The binder covers a mostly helical surface of a PadR N-terminal domain-containing transcription regulator, where valine, leucine and isoleucine side chains lie among charged and polar ones. The binder is a nanobody, and it meets this surface with its three CDR loops and several framework residues.

Target sequence: MTEAGPLHDLTAFQRDLLVVTAKNDGAKGLRLKAELEDLYGEEVNHGRLYPNLDTLVQKGLISKSERDKRTNEYRVTARGRRELSHHIRWLIAADDEVEA

Starting nanobody: QVKLEESGGGLVQAGRSLRLSCAASEHLSNNYVLGWFRQAPGKERESVAVIIGNGGFTSYADSVKGRFTISRDNAKKTLYLQMNSLKPEDTAVYYCAALDLFRRLRPSWGQGTQVTVSS

The two are predicted to dock like this:
Amino acid sequence: MTEAGPLHDLTAFQRDLLVVTAKNDGAKGLRLKAELEDLYGEEVNHGRLYPNLDTLVQKGLISKSERDKRTNEYRVTARGRRELSHHIRWLIAADDEVEA
Amino acid sequence: QVKLEESGGGLVQAGRSLRLSCAASEHLSNNYVLGWFRQAPGKERESVAVIIGNGGFTSYADSVKGRFTISRDNAKKTLYLQMNSLKPEDTAVYYCAALDLFRRLRPSWGQGTQVTVSS
């Protein structure tokens, strides 16, 4: 039995968004949107994307900064990097939990 | 099923460098996390370094930070671990692993390559 990582209170979409942000540090929202659409094979609208980005900001996992008056950049925070690294290590170390 | 094959291990003096390679049998998408793990005799396997996607995110164990560098060459379907300033404590069998982060299937593991660091 493996313990859940510190990211356990995120939805699946929010965990995916955190990973996508980590892969594309400093990206604009539109780039993150495109990355998620490629992952899912379907459209991700603004009304789903931006509230979930804001939730990750509120939880201290990513930061938002203004690139210009109409565009924000998103980066993973130091805390977000630590939590994500711990989660990834846990996922791979759980090799013996594959169900028959 | 993805097959992984490590190479580049061997016997090396402390303070020297070594580069490990891990060849994948097929292209692994940017949704994969790839990593290097190691296991010394009588110890549990431990994470050394991980990389997500095309290298936008990397993470290292504290014991290797500043000395080891993980990298990926997608054209060659190869993962690398550059190991500098090697110490006797780095002696272990080194394994590469790959996991599709979004499908959460069982990780694929290589067979391992021995690294022995003599003082």
């Amino acid at each position: 039995m493996t313990e859940a990582g510190p990211l356990h209170d995120l939805t699946a979409f929010q965990r995916d968004l955190l990973v996508v942000t980590a892969k594309n540090d400093g990206a604009k929202g539109l780039r993150l949107k495109a990355e998620l659409e490629d992952l899912y094979g379907e459209e991700v609208n603004h009304g789903r994307l931006y509230p979930n980005l804001d939730t990750l900001v509120q939880k201290g996992l990513i930061s938002k900064s203004e690139r210009d008056k109409r565009t924000n950049e998103y980066r993973v925070t130091a805390r977000g990097r630590r939590e994500l690294s711990h989660h990834i290590r846990w996922l791979i170390a759980a090799d013996d939990e594959v169900e028959a | 099923q993805v097959k992984l094959e490590e190479s580049g291990g061997g016997l090396v003096q402390a303070g020297r460098s070594l580069r490990l390679s891990c060849a994948a049998s097929e292209h692994l998408s940017n949704n994969y996390v790839l990593g290097w793990f190691r296991q010394a005799p009588g110890k549990e396997r431990e994470s050394v370094a991980v990389i997500i996607g095309n290298g936008g995110f990397t993470s290292y164990a504290d014991s290797v930070k500043g000395r080891f560098t993980i990298s990926r060459d997608n054209a060659k379907k190869t993962l690398y671990l550059q190991m500098n300033s090697l110490k006797p404590e780095d002696t272990a069998v080194y394994y590469c692993a790959a996991l599709d982060l979004f499908r959460r299937l069982r990780p694929s593991w290589g067979q391992g390559t021995q690294v022995t660091v003599s003082s």

Every complex described here is a model, and every outcome is predicted from those models rather than measured. Numbering runs sequentially along each chain and follows no antibody scheme. Each mutant is made from, and compared with, the working design, meaning the best so far.

## A substitution in each CDR

The first mutant combines N30->D, G56->A and L99->K, and the predicted effect is positive. In CDR1, D30 keeps a backbone hydrogen bond to target K23 and now rests against that lysine, as does the new methyl group of A56 in CDR2. In CDR3, K99 retains the leucine's contact with target I92 but gives up L91. Closer packing around K23 may explain the gain, though no substitution is tested alone. All three enter the working design.

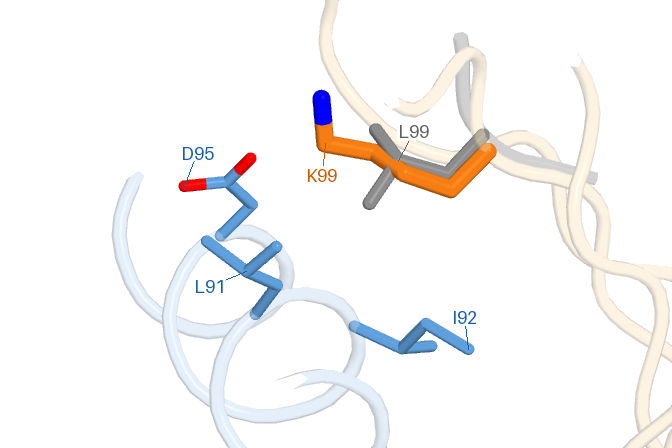
L99->K beside target L91, I92 and D95, with the old side chain gray, the new one orange and target residues blue. In every panel, a dashed line is a polar contact in that particular model; the description keeps to bonds found in a majority of the models.

## Proline at 59

With S59->P in CDR2, the mutant ranks lower. The serine hydrogen-bonds to target S85 and R89, whereas proline, which has no hydrogen-bond donor, merely lies against S85. Binder V50 also loses target I88. The missing polar bonds are a likely cause, and serine stays.

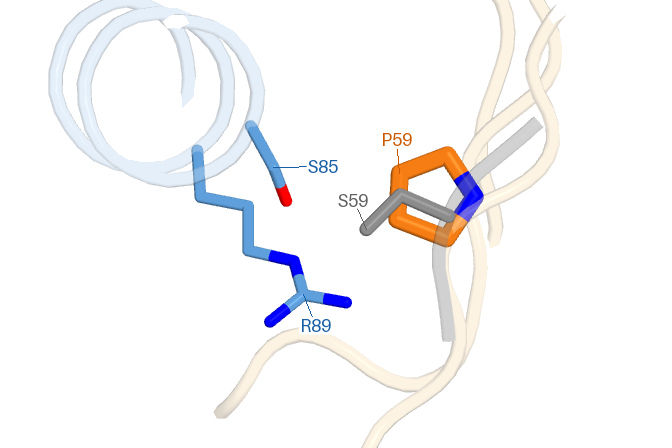
S59->P beside target S85 and R89.

## Positions 30 and 102

The calculation strongly disfavors D30->K together with F102->Y. K30 forms a salt bridge with target E35 and keeps the backbone bond to K23, but no longer packs against it. In CDR3, F102 touches target D16, V19, V20 and L39, and the tyrosine loses both valines. The new salt bridge evidently fails to compensate, although either substitution could be responsible.

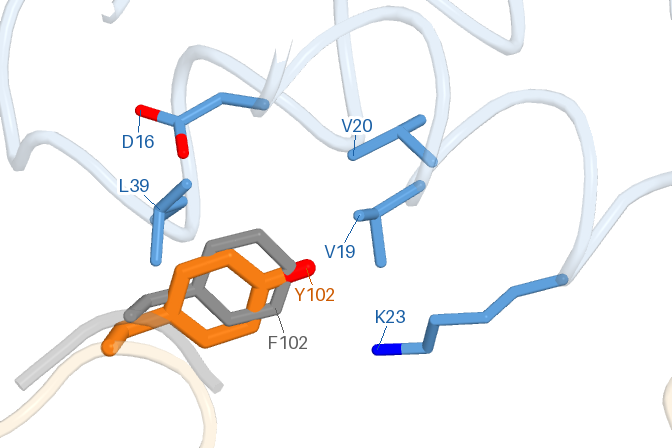
F102->Y among target D16, V19, V20, K23 and L39.

## Leucine at 102

F102->L makes the nanobody much less likely to bind, by the model. Leucine still reaches target D16 and L39 but not V19 or V20. Hydrophobic character alone seems insufficient to replace the broad phenyl ring.

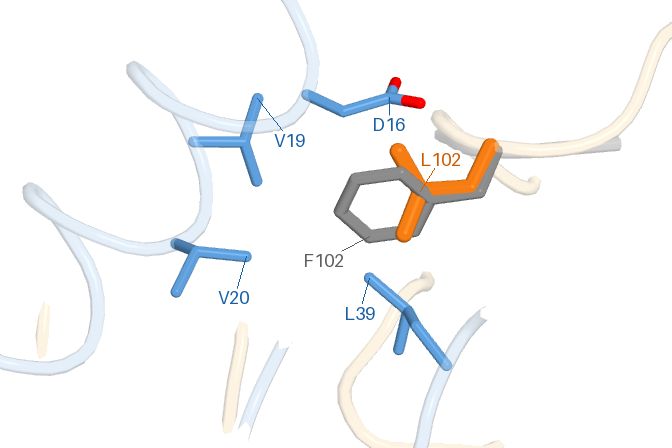
F102->L with target D16, V19, V20 and L39.

## Tyrosine at 102

On its own, F102->Y has a negative predicted effect. The ring holds target D16, V19 and L39 but loses V20, perhaps because its hydroxyl suits this nonpolar spot poorly. A new salt bridge from binder R106 to target E97 does not rescue it. The penalty is milder than when D30->K accompanies it, suggesting that the lysine adds a cost there.

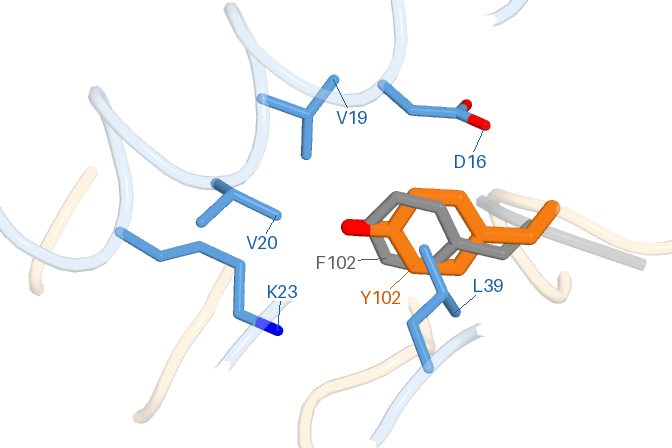
F102->Y near target D16, V19, V20, K23 and L39.

## Positions 31, 52 and 59

A mutant carrying N31->I, I52->L and S59->V ranks far lower. In the working design, N31 hydrogen-bonds to target K23, I52 touches K23 and I88, and S59 bonds to S85 and R89. The model cannot place the mutant reliably, so its contacts are unknown. Replacing two hydrogen-bonding side chains with hydrocarbons is one possible cause.

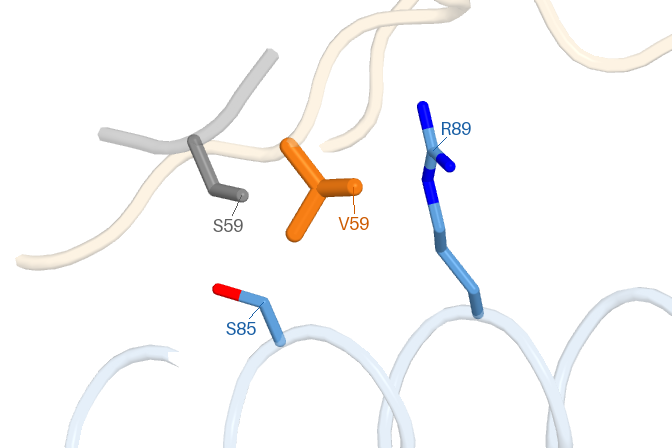
S59->V next to target S85 and R89.

## Lysine at 106

R106->K in CDR3 leaves the prediction essentially unchanged. The arginine only grazes target D95 and V98; lysine settles against target E99, while binder F57 loses target S85. Either positive side chain seems acceptable at this acidic edge, and the working design keeps arginine.

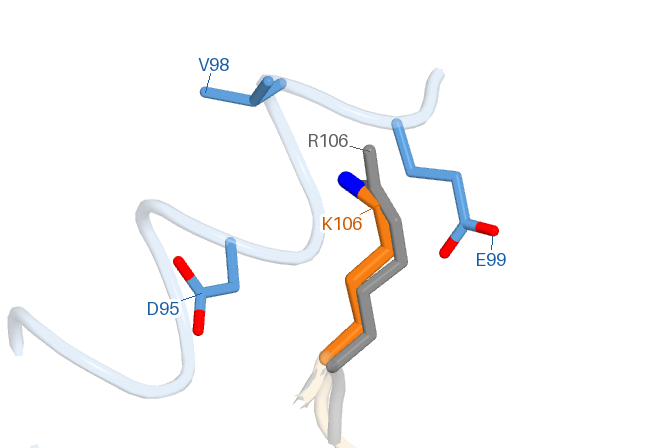
R106->K near target D95, V98 and E99.

## Asparagine at 102

F102->N is predicted to destabilize the complex severely. Contacts with target D16, V19 and V20 disappear, leaving only L39. A short polar amide is probably unable to cover the nonpolar surface beneath the ring.

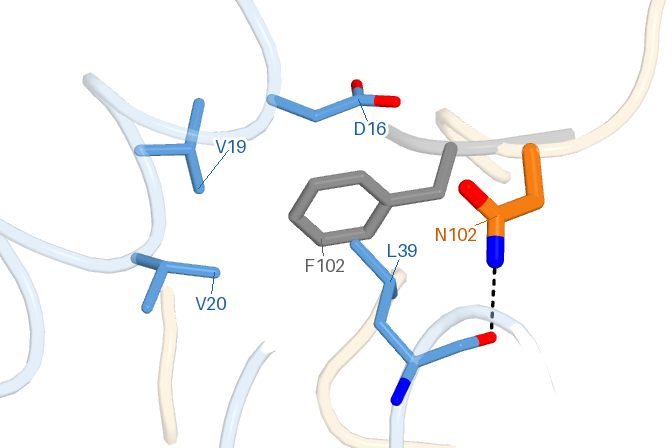
F102->N with target D16, V19, V20 and L39.

## Phenylalanine at 50

The calculation favors V50->F in CDR2. Valine reaches only target I88, while phenylalanine spans S85, I88 and R89, on neighboring turns of one helix. Binder L101 also gains target I88, although binder F57 loses S85. The larger side chain appears to fill space that valine leaves open, and F50 is carried forward.

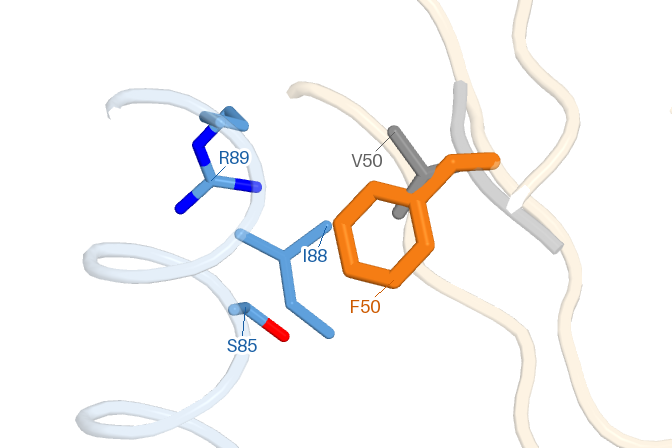
V50->F beside target S85, I88 and R89.

## Methionine at 101

With L101->M in CDR3, the mutant ranks about level with the working design. Methionine keeps the leucine's contact with target V19 and drops I88, while binder K99 picks up target L91. The exchange may simply balance out, and leucine stays in the working design.

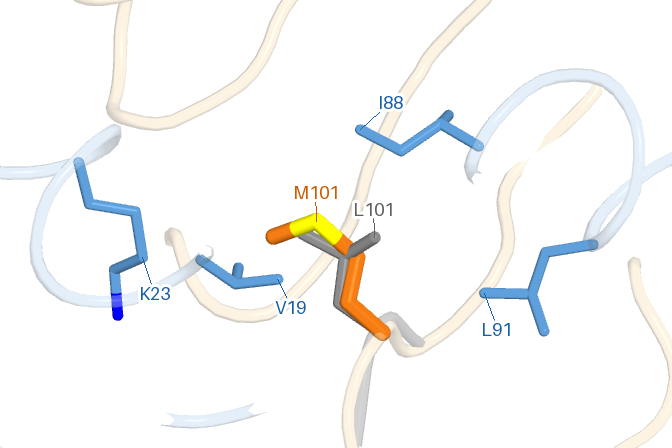
L101->M among target V19, K23, I88 and L91.

## Positions 50 and 104

Pairing F50->M with R104->T gives a negative predicted effect. Methionine touches target S85, I88 and R89 just as the ring does, so the contacts do not distinguish them. In CDR3, threonine loses the arginine's contact with target E99. Binder V33 and F57 also lose target I92 and A22, respectively. The cost cannot be assigned to either substitution, and neither is kept.

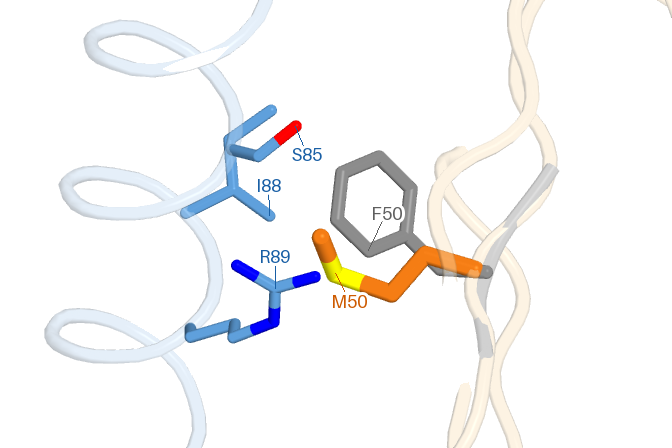
F50->M beside target S85, I88 and R89.

## Positions 53, 56 and 102

Together, G53->T, A56->G and F102->L are strongly disfavored by the calculation. T53 finds no stable partner where glycine brushes target K23, and G56 lacks the methyl that rests on that lysine. L102 retains target D16, V19 and L39 but loses V20 and K23. Its earlier result suggests that leucine could account for much of the drop.

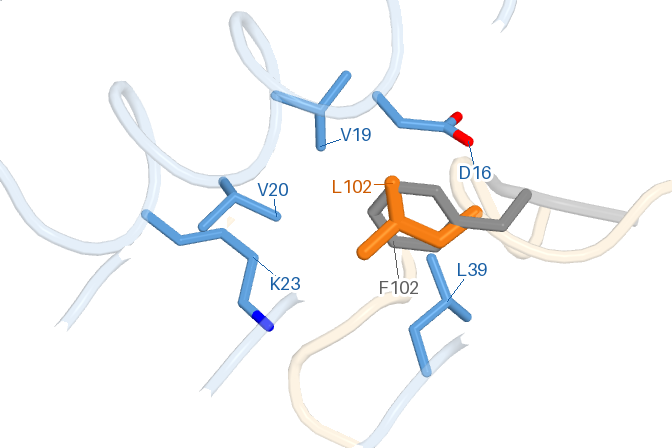
F102->L among target D16, V19, V20, K23 and L39.

## Valine at 102

By the model, the F102->V mutant is far less likely to bind. Valine keeps target L39 and loses D16, V19, V20 and K23, presumably because it is too short. Elsewhere, binder D30 gains a backbone hydrogen bond to target K23 and binder N31 reaches L39, without making up the difference.

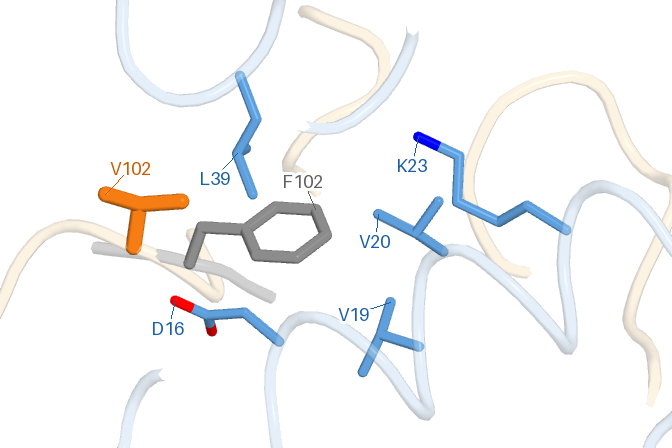
F102->V with target D16, V19, V20, K23 and L39.

## Positions 52, 59 and 107

The predicted effect of I52->K, S59->L and P107->W is strongly negative. Beforehand, I52 lies loosely by target A22, K23 and I88, S59 bonds to S85 and R89, and P107 in CDR3 rests on I92. No dependable arrangement emerges for the mutant. A positive charge near target K23, lost hydrogen bonds and the bulk of tryptophan are all plausible causes.

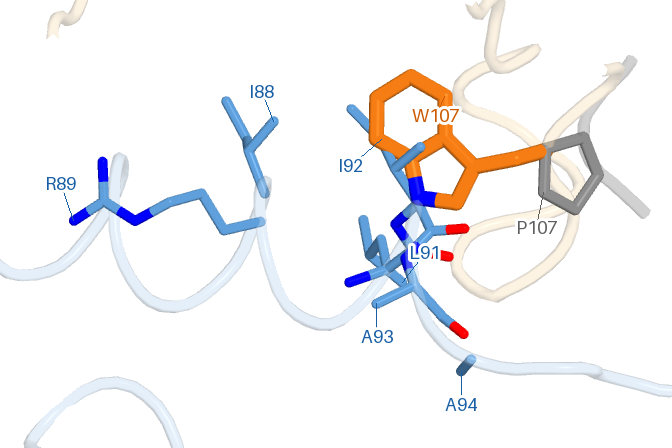
P107->W, laid onto the working design's pose, near target I88, R89, L91 and I92.

## Positions 52 and 101

I52->L combined with L101->M is predicted to stabilize the complex. L52 packs against target K23, which isoleucine only skims, and M101 adds target L91 to the V19 and I88 contacts, though binder V33 loses target I92. Since L101->M alone is neutral in the same background, the gain probably comes from L52, by itself or in cooperation with methionine. Both join the working design.

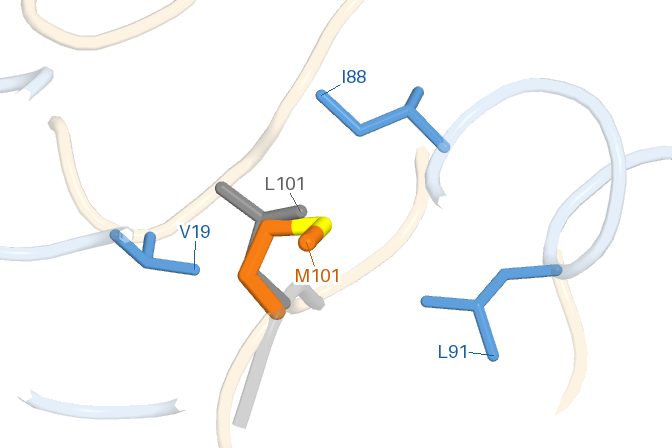
L101->M beside target V19, I88 and L91.

## Positions 57, 102 and 106

F57->G, F102->W and R106->K produce a mutant that ranks much lower. Its placement is too uncertain for contacts to be read. Glycine removes the CDR2 ring that covers target A22, R81 and L84, and tryptophan may be too large for the site around V19 and V20. R106 only brushes target D96, and its substitution is the least likely cause, given its earlier neutral result.

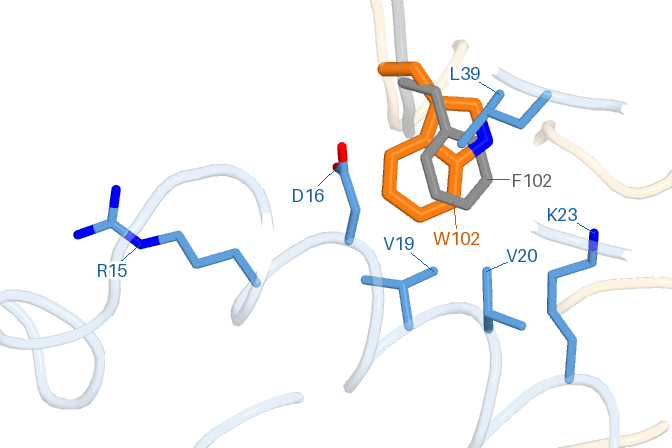
F102->W, laid onto the working design's pose, among target R15, D16, V19, V20, K23 and L39.

## Positions 30 and 57

The calculation disfavors D30->K with F57->L. D30 now forms a salt bridge with target K23, despite sitting near the like-charged E35; lysine forfeits that bridge and scarcely meets K23. L57 keeps target R81 and L84 but loses A22. Binder S59 also loses its bond to target S85, while binder L52 gains V19. Both substitutions may contribute, and neither is kept.

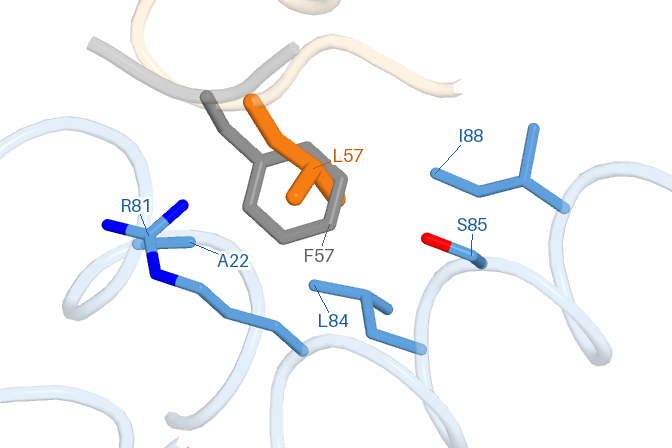
F57->L near target A22, R81, L84, S85 and I88.

## Positions 53 and 57

G53->L and F57->Y together are predicted to destabilize the complex greatly. L53 makes no lasting contact, and neighboring L52 loses target K23. Y57 hydrogen-bonds to the backbone of target R81 and touches R81 and S85, but leaves A22 and L84. The new bond may be a poor trade for nonpolar packing, or a side chain at 53 may distort CDR2.

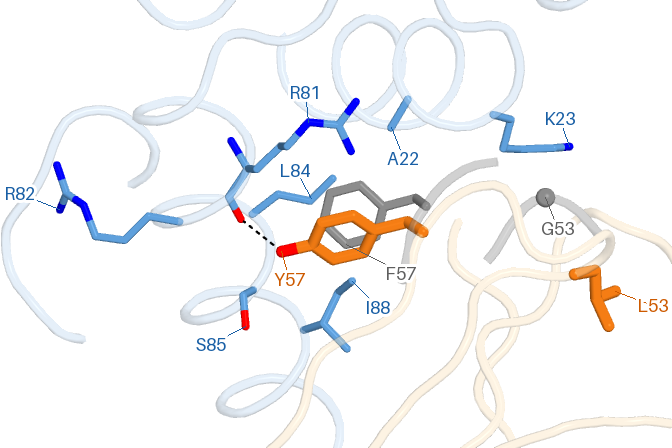
F57->Y and G53->L with target A22, K23, R81, L84 and S85.

## What the target wants

The best design carries N30->D, V50->F, I52->L, G56->A, L99->K and L101->M, and the model ranks it far above the starting nanobody.

Final sequence: QVKLEESGGGLVQAGRSLRLSCAASEHLSDNYVLGWFRQAPGKERESVAFILGNGAFTSYADSVKGRFTISRDNAKKTLYLQMNSLKPEDTAVYYCAAKDMFRRLRPSWGQGTQVTVSS

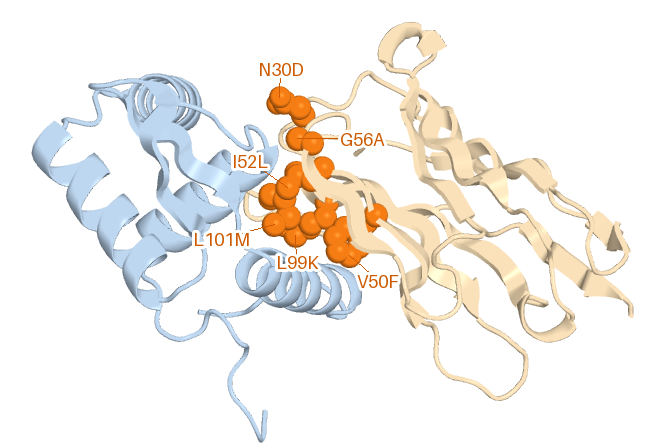
The final complex, with the target pale blue, the binder pale orange and side chains that differ from the start as orange spheres.

The predictions favor broad nonpolar side chains laid across the target's helices. The clearest cases are binder F102, over target D16, V19, V20, K23 and L39, and binder F50, over S85, I88 and R89. Binder F57, over target A22, R81 and L84, appears to belong with them, though it is only changed in combination. Binder M101 covers target V19, I88 and L91, while binder F37, K99, P107 and W109 surround target I92.

Among polar contacts, the predictions favor a serine at binder position 59 that can bond to target S85. They also favor surrounding target K23 with the binder's acidic D30, hydrogen-bonding N31 and nonpolar L52 and A56, although that evidence comes from combined substitutions. Position 106 accepts arginine or lysine.

The calculation disfavors smaller or more polar residues at 102 and proline at 59. Less certainly, it disfavors lysine at 30, larger residues in place of G53, and other nonpolar replacements for S59. In these mutants, a new salt bridge or hydrogen bond does not make up for lost aromatic packing.